Interviewer: The target is PurS, a subunit of phosphoribosylformylglycinamidine synthase from Actinomycetota: MPTILVEVMPKAELLDPQGKAVSGALTRLGKSEFTDVRIGKRFELTVDGPITDAIRADVQHIADEILSNSVIEDVVAITYPEAE

The starting design is a 93-residue minibinder: SYYDLDLIKVVKVDDPHFILTVKFYLGPDKKDPNRIRVIAVVEIKKKGGDPSTIIEFELDNTIPATAKQKDVDELKNMLLAGALLLAELEFGQ

Folding the sequences together gives this model.
């Protein structure tokens, strides 16, 4: 059963404490060369059957309308498995 | 309190290792009438040991003024999740 990947990130202009948290942890480990860390969401959509053009259109709609909030987030990648 | 902004939510998380308080403020952006400001004021106080260990900071964001309540709620949830992660990494050991 094929899996489609959808990746969503906070908009670059948002000030987000998740990156601050990870950057602080890295600094404590002596890894201060990492100046910025950003965290997003990865969705794994499993499909029962082949990925049709209709499913591709559905995934685009789902990514834009359900999996992300376009006010605060961007859909940065949709990855389809190789055709079989 | 923040001038011209409304305090719209206070979230307190009482963890075994810390107390997290997040105050959310909302109002118009003075510089851009097409945007609204959402400010999260974060305080994380370590429990036990040295009583003076506190992390404090502000996250001052703007979003389109056309944003709906659900958009504001989702931003608050994102900012709260990040504040919790910070509290856990700093004091949750």

Where do they meet?

Designer: The binder's fourth strand runs along target L14, L15, P17 and K20. Its helix reaches from the target loop carrying N69, V71 and I72 to the target helix carrying P17, Q18, A21 and R28. Every structure and binding outcome here is computed, not measured.

Interviewer: Each mutant alters the binder and is compared with the parent sequence, the best design so far. What do A81L and E90L do?

Designer: In the binder helix, A81 grazes target Q18 and E90 forms a salt bridge with target R28. Predicted affinity falls. No reliable bound arrangement emerges, so I can only infer a cost from leucine's inability to pair with arginine.

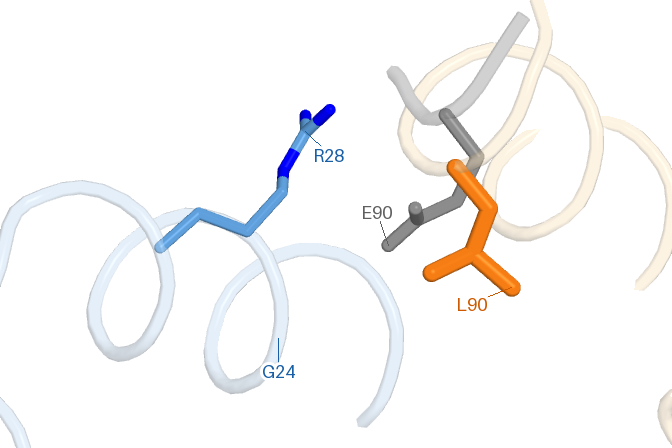
E90L beside target G24 and R28, with the old side chain gray, the new one orange and target residues blue. Here and below, any dashes link polar atoms that lie close in one sampled model; some don't hold up in repeat predictions, and the text doesn't count them.

Interviewer: What about P64F with L89W?

Designer: Strand residue P64 brushes target V71, while helix residue L89 rests on target A21 and makes a backbone hydrogen bond to R28. This mutant is predicted to bind far more weakly. Its placement is uncertain, though either large ring might be hard to accommodate.

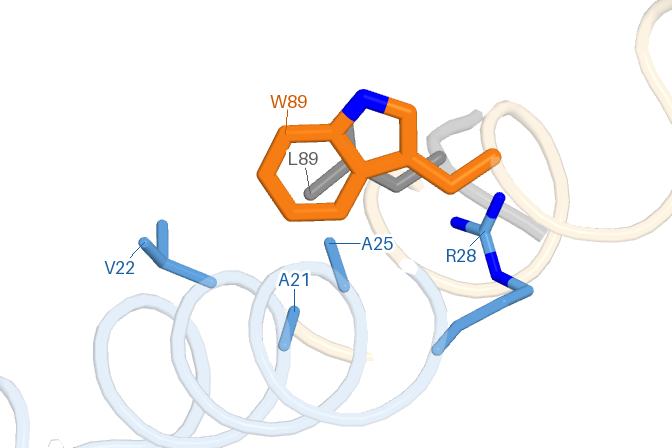
L89W with target A21, V22, A25 and R28.

Interviewer: And L79H with A83V, in the helix?

Designer: L79 lies against target P17, which A83 only skims. Predicted affinity is about unchanged. Histidine makes little contact, but valine now meets that proline, so one replacement may offset the other.

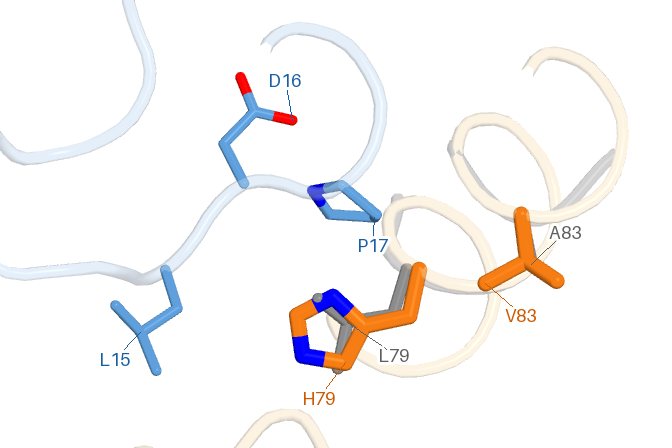
L79H and A83V near target L15, D16 and P17.

Interviewer: On the strand, what comes of F57E and L59Y?

Designer: F57 leans on target K20, and L59 covers target L15 and P17. Predicted affinity rises sharply, and this becomes the parent sequence. Glutamate forms a salt bridge with the lysine, while tyrosine keeps both of leucine's partners. Binder M78 also gains target L14, and binder A81 settles against target Q18. Charge pairing and a broad ring against proline could both help, but their shares are not separable.

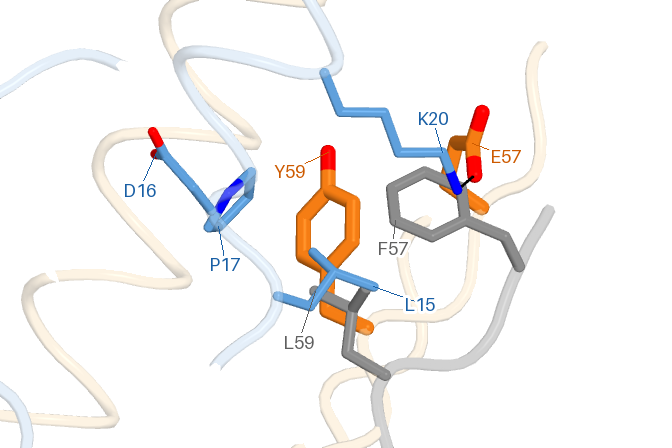
F57E and L59Y with target L15, D16, P17 and K20.

Interviewer: How about E74A and L80Y in the helix?

Designer: E74 touches and hydrogen-bonds to target N69, and in the starting model lies near target E73. L80 has no lasting target contact. The mutant is predicted to bind more tightly, so both replacements join the parent sequence. Alanine still touches target N69, without the hydrogen bond, and tyrosine finds no steady partner. Relief of repulsion between the glutamates is a plausible reason, though an indirect effect of tyrosine remains possible.

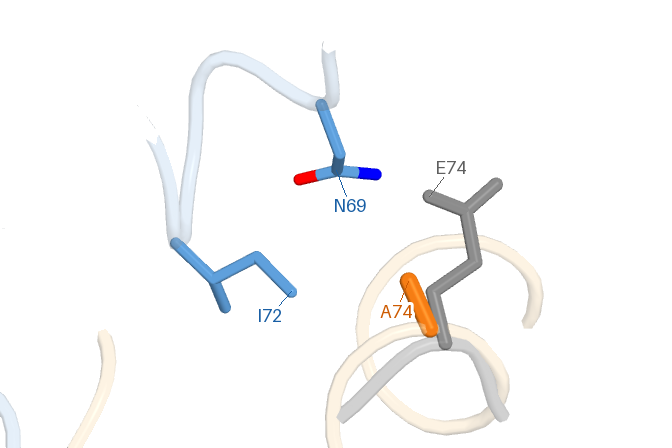
E74A beside target N69 and I72.

Interviewer: What happens with E57A and Y59A?

Designer: E57 pairs with target K20, and Y59 covers target L15 and P17. There is a large fall in predicted affinity. A57 has no stable contact and A59 hardly reaches the proline, suggesting that this stretch of strand needs more than methyl groups.

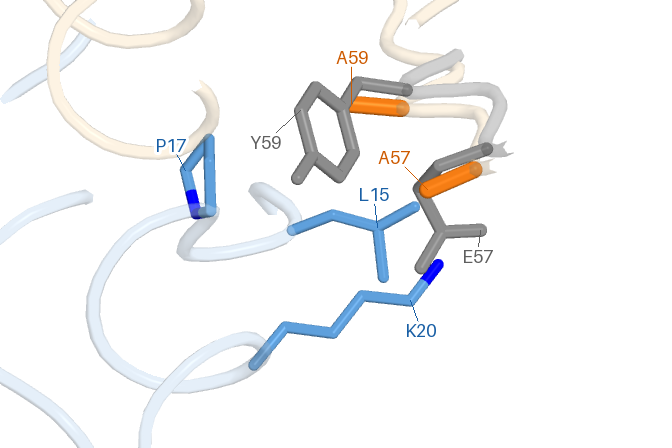
E57A and Y59A with target L15, P17 and K20.

Interviewer: And E57R with G82S?

Designer: E57 holds that salt bridge, while helix residue G82 lightly touches target P17, Q18 and A21. Much weaker binding is predicted. Arginine finds no steady partner, and binder Y59 loses target L15. Serine hydrogen-bonds to the backbone of target P17 and Q18, but may wedge the helices apart. Repulsion between arginine and target K20 could also contribute.

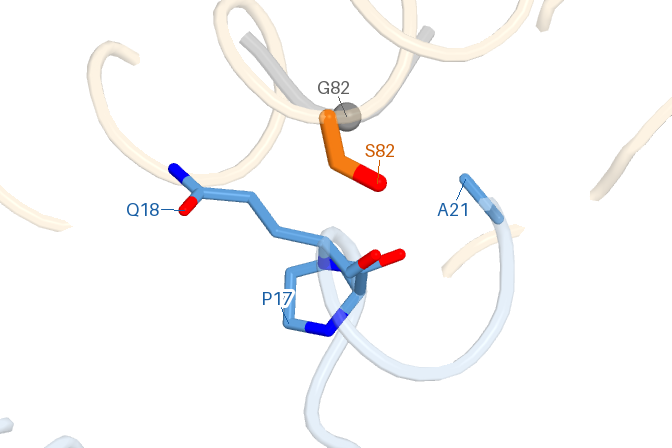
G82S facing target P17, Q18 and A21.

Interviewer: What do I63N and M78F do?

Designer: I63, on the strand, contacts target V71, and M78, on the helix, nestles among target P10, L14 and P17. Predicted affinity falls. Asparagine nearly loses the valine. Phenylalanine adds target I72, but binder L75 loses it, and binder D71 and A74 lose interactions with target N69. The ring may displace its neighbors, or the polar asparagine may suit this greasy spot poorly.

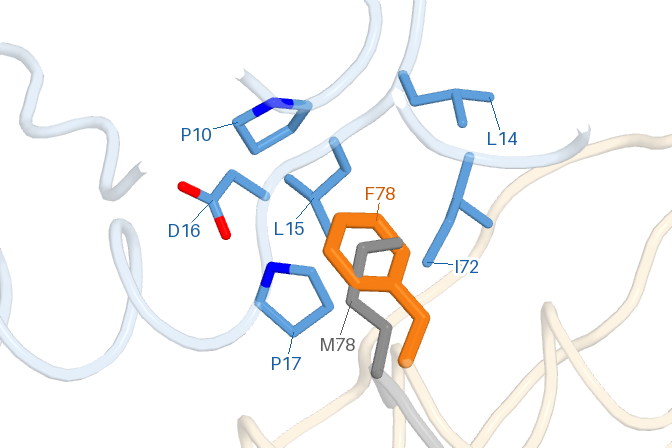
M78F among target P10, L14, P17 and I72.

Interviewer: How does E57Q with L75V compare?

Designer: E57 pairs with target K20, and helix residue L75 sits against target I72. Predicted affinity holds roughly steady. Both new side chains only graze those partners. The salt bridge therefore seems dispensable, which hints that tyrosine matters more in the F57E and L59Y pair.

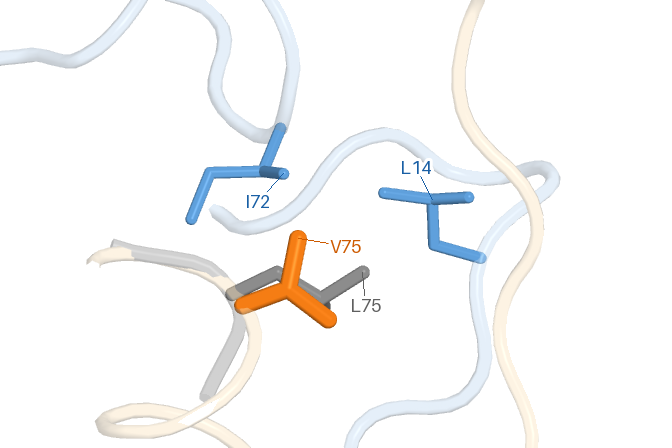
L75V near target L14 and I72.

Interviewer: And K76M with L86A?

Designer: Both are helix positions: K76 has no consistent partner, and L86 rests on target A21. The mutant is predicted to bind more weakly. Methionine finds no partner either, alanine scarcely reaches target A21, and binder M78 loses target P17. Lost hydrophobic coverage at position 86 is the likelier cause.

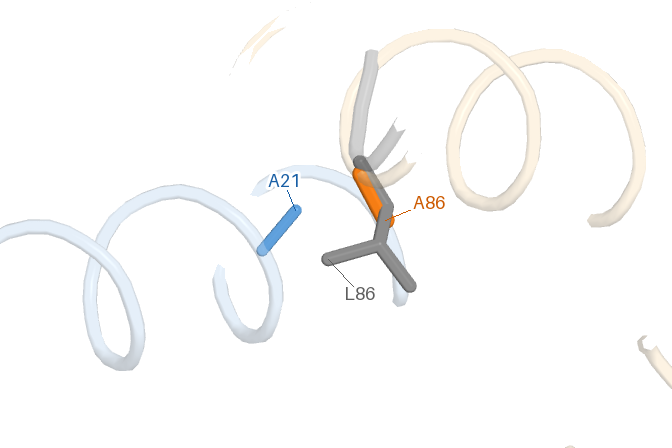
L86A opposite target A21.

Interviewer: What about L79V and A81H?

Designer: L79 meets target P17, and A81 meets target Q18. Here predicted affinity falls. Both contacts persist, so they leave the result unexplained.

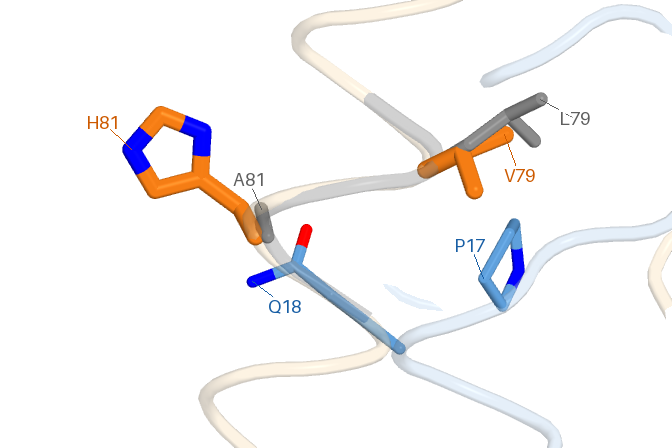
L79V and A81H with target P17 and Q18.

Interviewer: Earlier in the helix, what do K70S and D71V change?

Designer: K70 skims target N69, while binder D71 hydrogen-bonds to it and touches target V71. Weaker binding is predicted. Serine remains peripheral, and the new valine keeps the contact with target V71 but cannot make the hydrogen bond. Binder L75 shifts from target I72 to L14, so aspartate may help position this end of the helix.

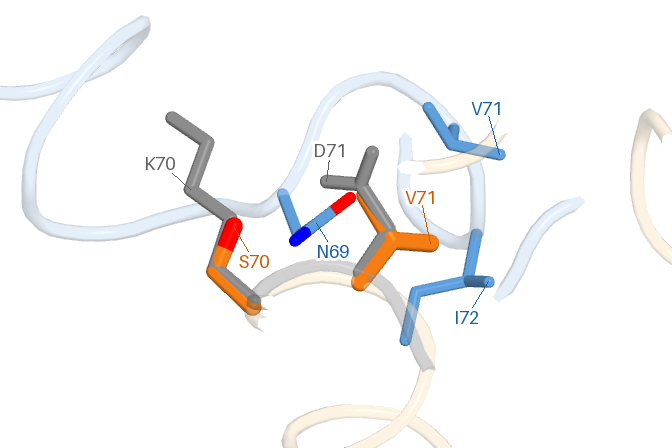
K70S and D71V beside target N69, V71 and I72.

Interviewer: And N61A with L85A?

Designer: Strand residue N61 touches target L14 and L15 and hydrogen-bonds to the latter's backbone. Helix residue L85 lies on target Q18. Predicted affinity stays about level. Both alanines make only faint contact, while binder A74 gains target I72 and binder L89 gains target A25, perhaps compensating.

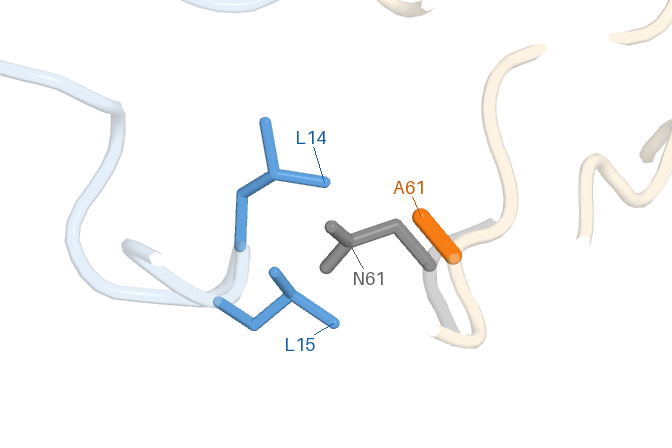
N61A alongside target L14 and L15.

Interviewer: What follows from M78Y and A81N?

Designer: M78 sits among target P10, L14 and P17, with A81 against target Q18. This mutant is predicted to bind more weakly. Tyrosine keeps methionine's partners and adds hydrogen bonds to target D16 and the L15 backbone. However, N81 hardly meets target Q18, and binder N61 no longer lies snugly against target L15. The new bonds may not repay the cost of stripping water from polar groups.

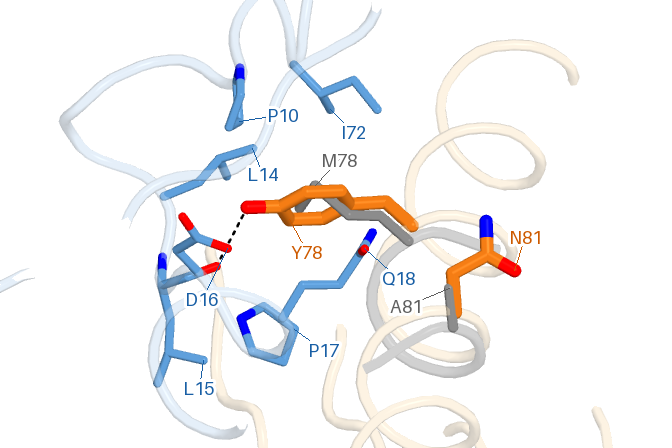
M78Y and A81N with target P10, L14, L15, D16, P17 and Q18.

Interviewer: How do A74T and L85I fare?

Designer: A74 touches target N69, and L85 touches target Q18. Predicted affinity falls steeply. Both contacts remain, and threonine adds a hydrogen bond to target N69 and contact with I72, so the contacts offer no explanation. Both new residues branch at the beta carbon, which may strain the helix.

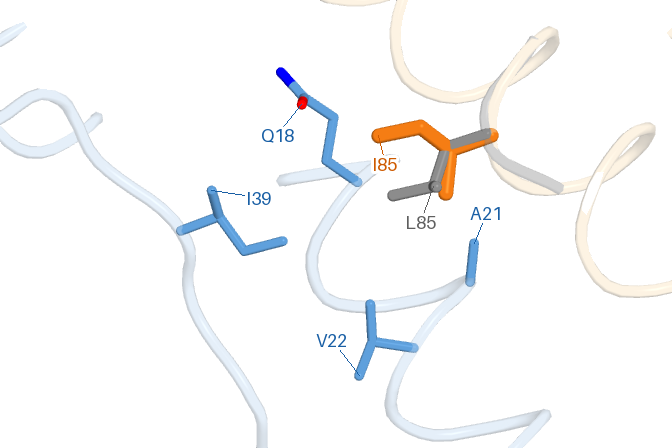
L85I among target Q18, A21, V22 and I39.

Interviewer: And M78L with L89W?

Designer: M78 contacts target P10, L14 and P17, and L89 lies across target A21 and V22. The prediction is far weaker binding. Leucine retains methionine's partners, whereas tryptophan trades target A21 for A25. Both mutants containing L89W fare badly, which casts suspicion on its bulk, though neither isolates it.

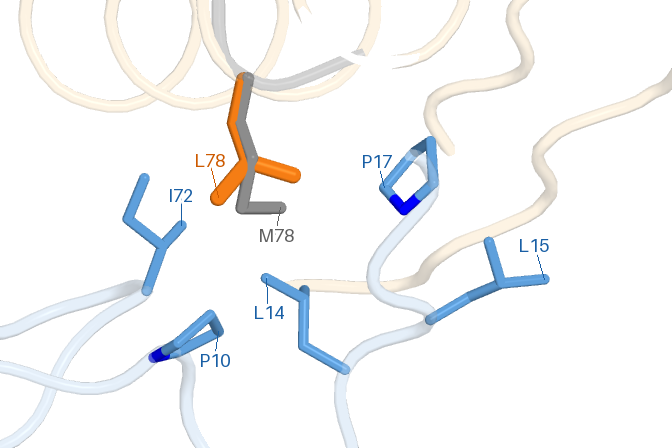
M78L among target P10, L14, L15, P17 and I72.

Interviewer: What of L79I and L85D?

Designer: L79 rests on target P17, and L85 on target Q18. Predicted affinity falls a long way. Isoleucine keeps the proline contact, and aspartate hydrogen-bonds to the glutamine. A charge near hydrophobic target V22 and I39 may be costly, and both replacements favor a helix less than leucine does.

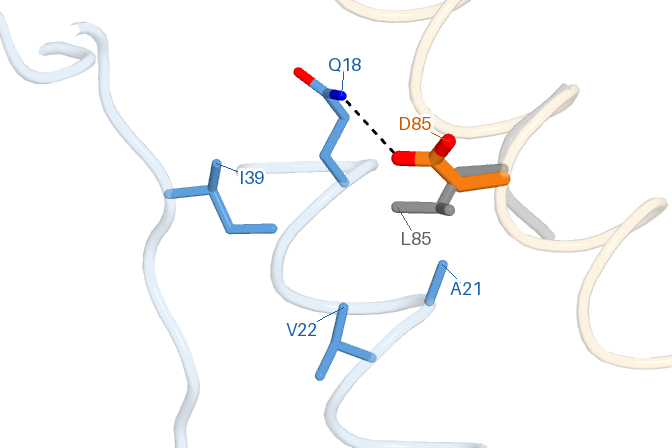
L85D with target Q18, A21, V22 and I39.

Interviewer: What happens with K70Y and D71I?

Designer: K70 brushes target N69, and binder D71 hydrogen-bonds to it while touching target V71. The mutant is predicted to bind much more weakly. Tyrosine has no steady partner, and isoleucine keeps only the valine contact. Binder A74 and L75 lose target N69 and I72 respectively, again suggesting that aspartate aligns the helix with this loop.

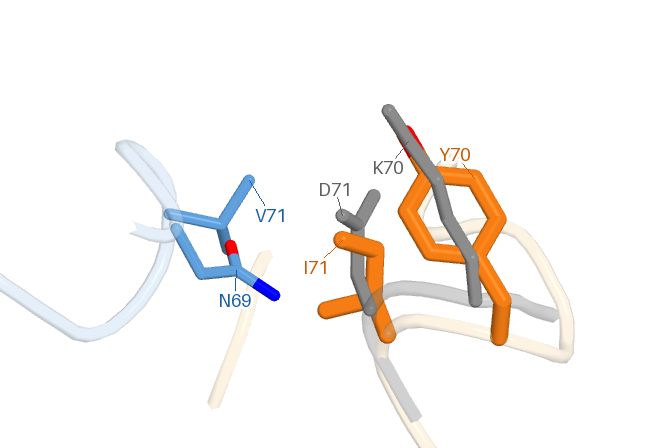
K70Y and D71I near target N69 and V71.

Interviewer: And Y80F with A81L?

Designer: Y80 makes no regular target contact, and A81 touches target Q18. Predicted affinity is essentially the same. Phenylalanine likewise has no partner, and leucine keeps the glutamine contact. That tolerance points toward E90L as the liability in the first mutant, although the parent sequence differs.

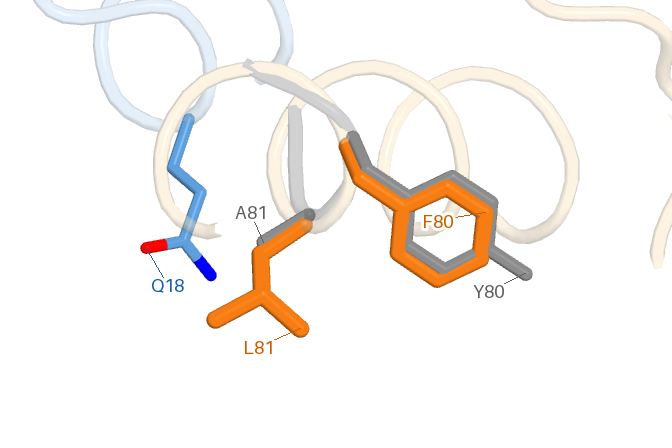
Y80F and A81L with target Q18.

Interviewer: Which design ranks best overall?

Designer: The one carrying F57E, L59Y, E74A and L80Y, which has a confidently modelled interface and is predicted to bind far more tightly than the start: SYYDLDLIKVVKVDDPHFILTVKFYLGPDKKDPNRIRVIAVVEIKKKGGDPSTIIEEEYDNTIPATAKQKDVDALKNMLYAGALLLAELEFGQ

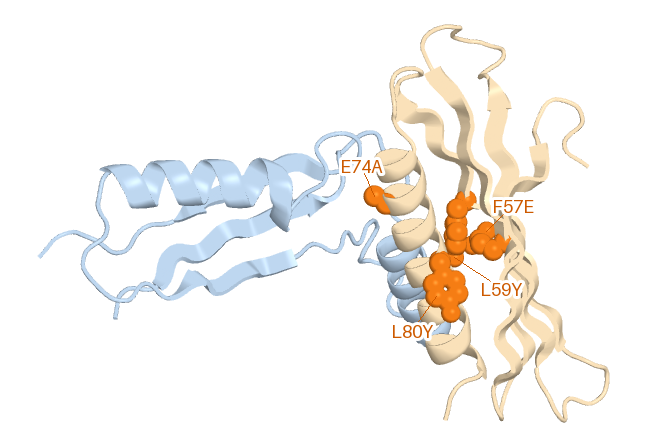
The final complex, with the target pale blue, the binder pale orange and side chains that differ from the start as orange spheres.

Interviewer: So what does this target want from a binder?

Designer: Paired replacements make single assignments tentative. On the binder strand, the predictions favor tyrosine at 59 over target L15 and P17, glutamate or glutamine at 57 beside target K20, and isoleucine at 63 against target V71.

On the helix, they favor hydrophobic contacts between two polar ends. Binder D71 hydrogen-bonds to target N69, and binder E90 pairs with target R28. Between them, flexible methionine at 78 fits target P10, L14 and P17, leucines at 86 and 89 cover target A21, and positions 74 and 82 stay small. Positions 61, 75 and 80 appear more forgiving.

The predictions argue against arginine at 57, hydrophobic replacements at 71, aromatic rings at 78, tryptophan at 89, aspartate at 85, and beta-branched residues at 74, 79 or 85. They favor side chains that suit the available space and the helix over ones that merely add a hydrogen bond.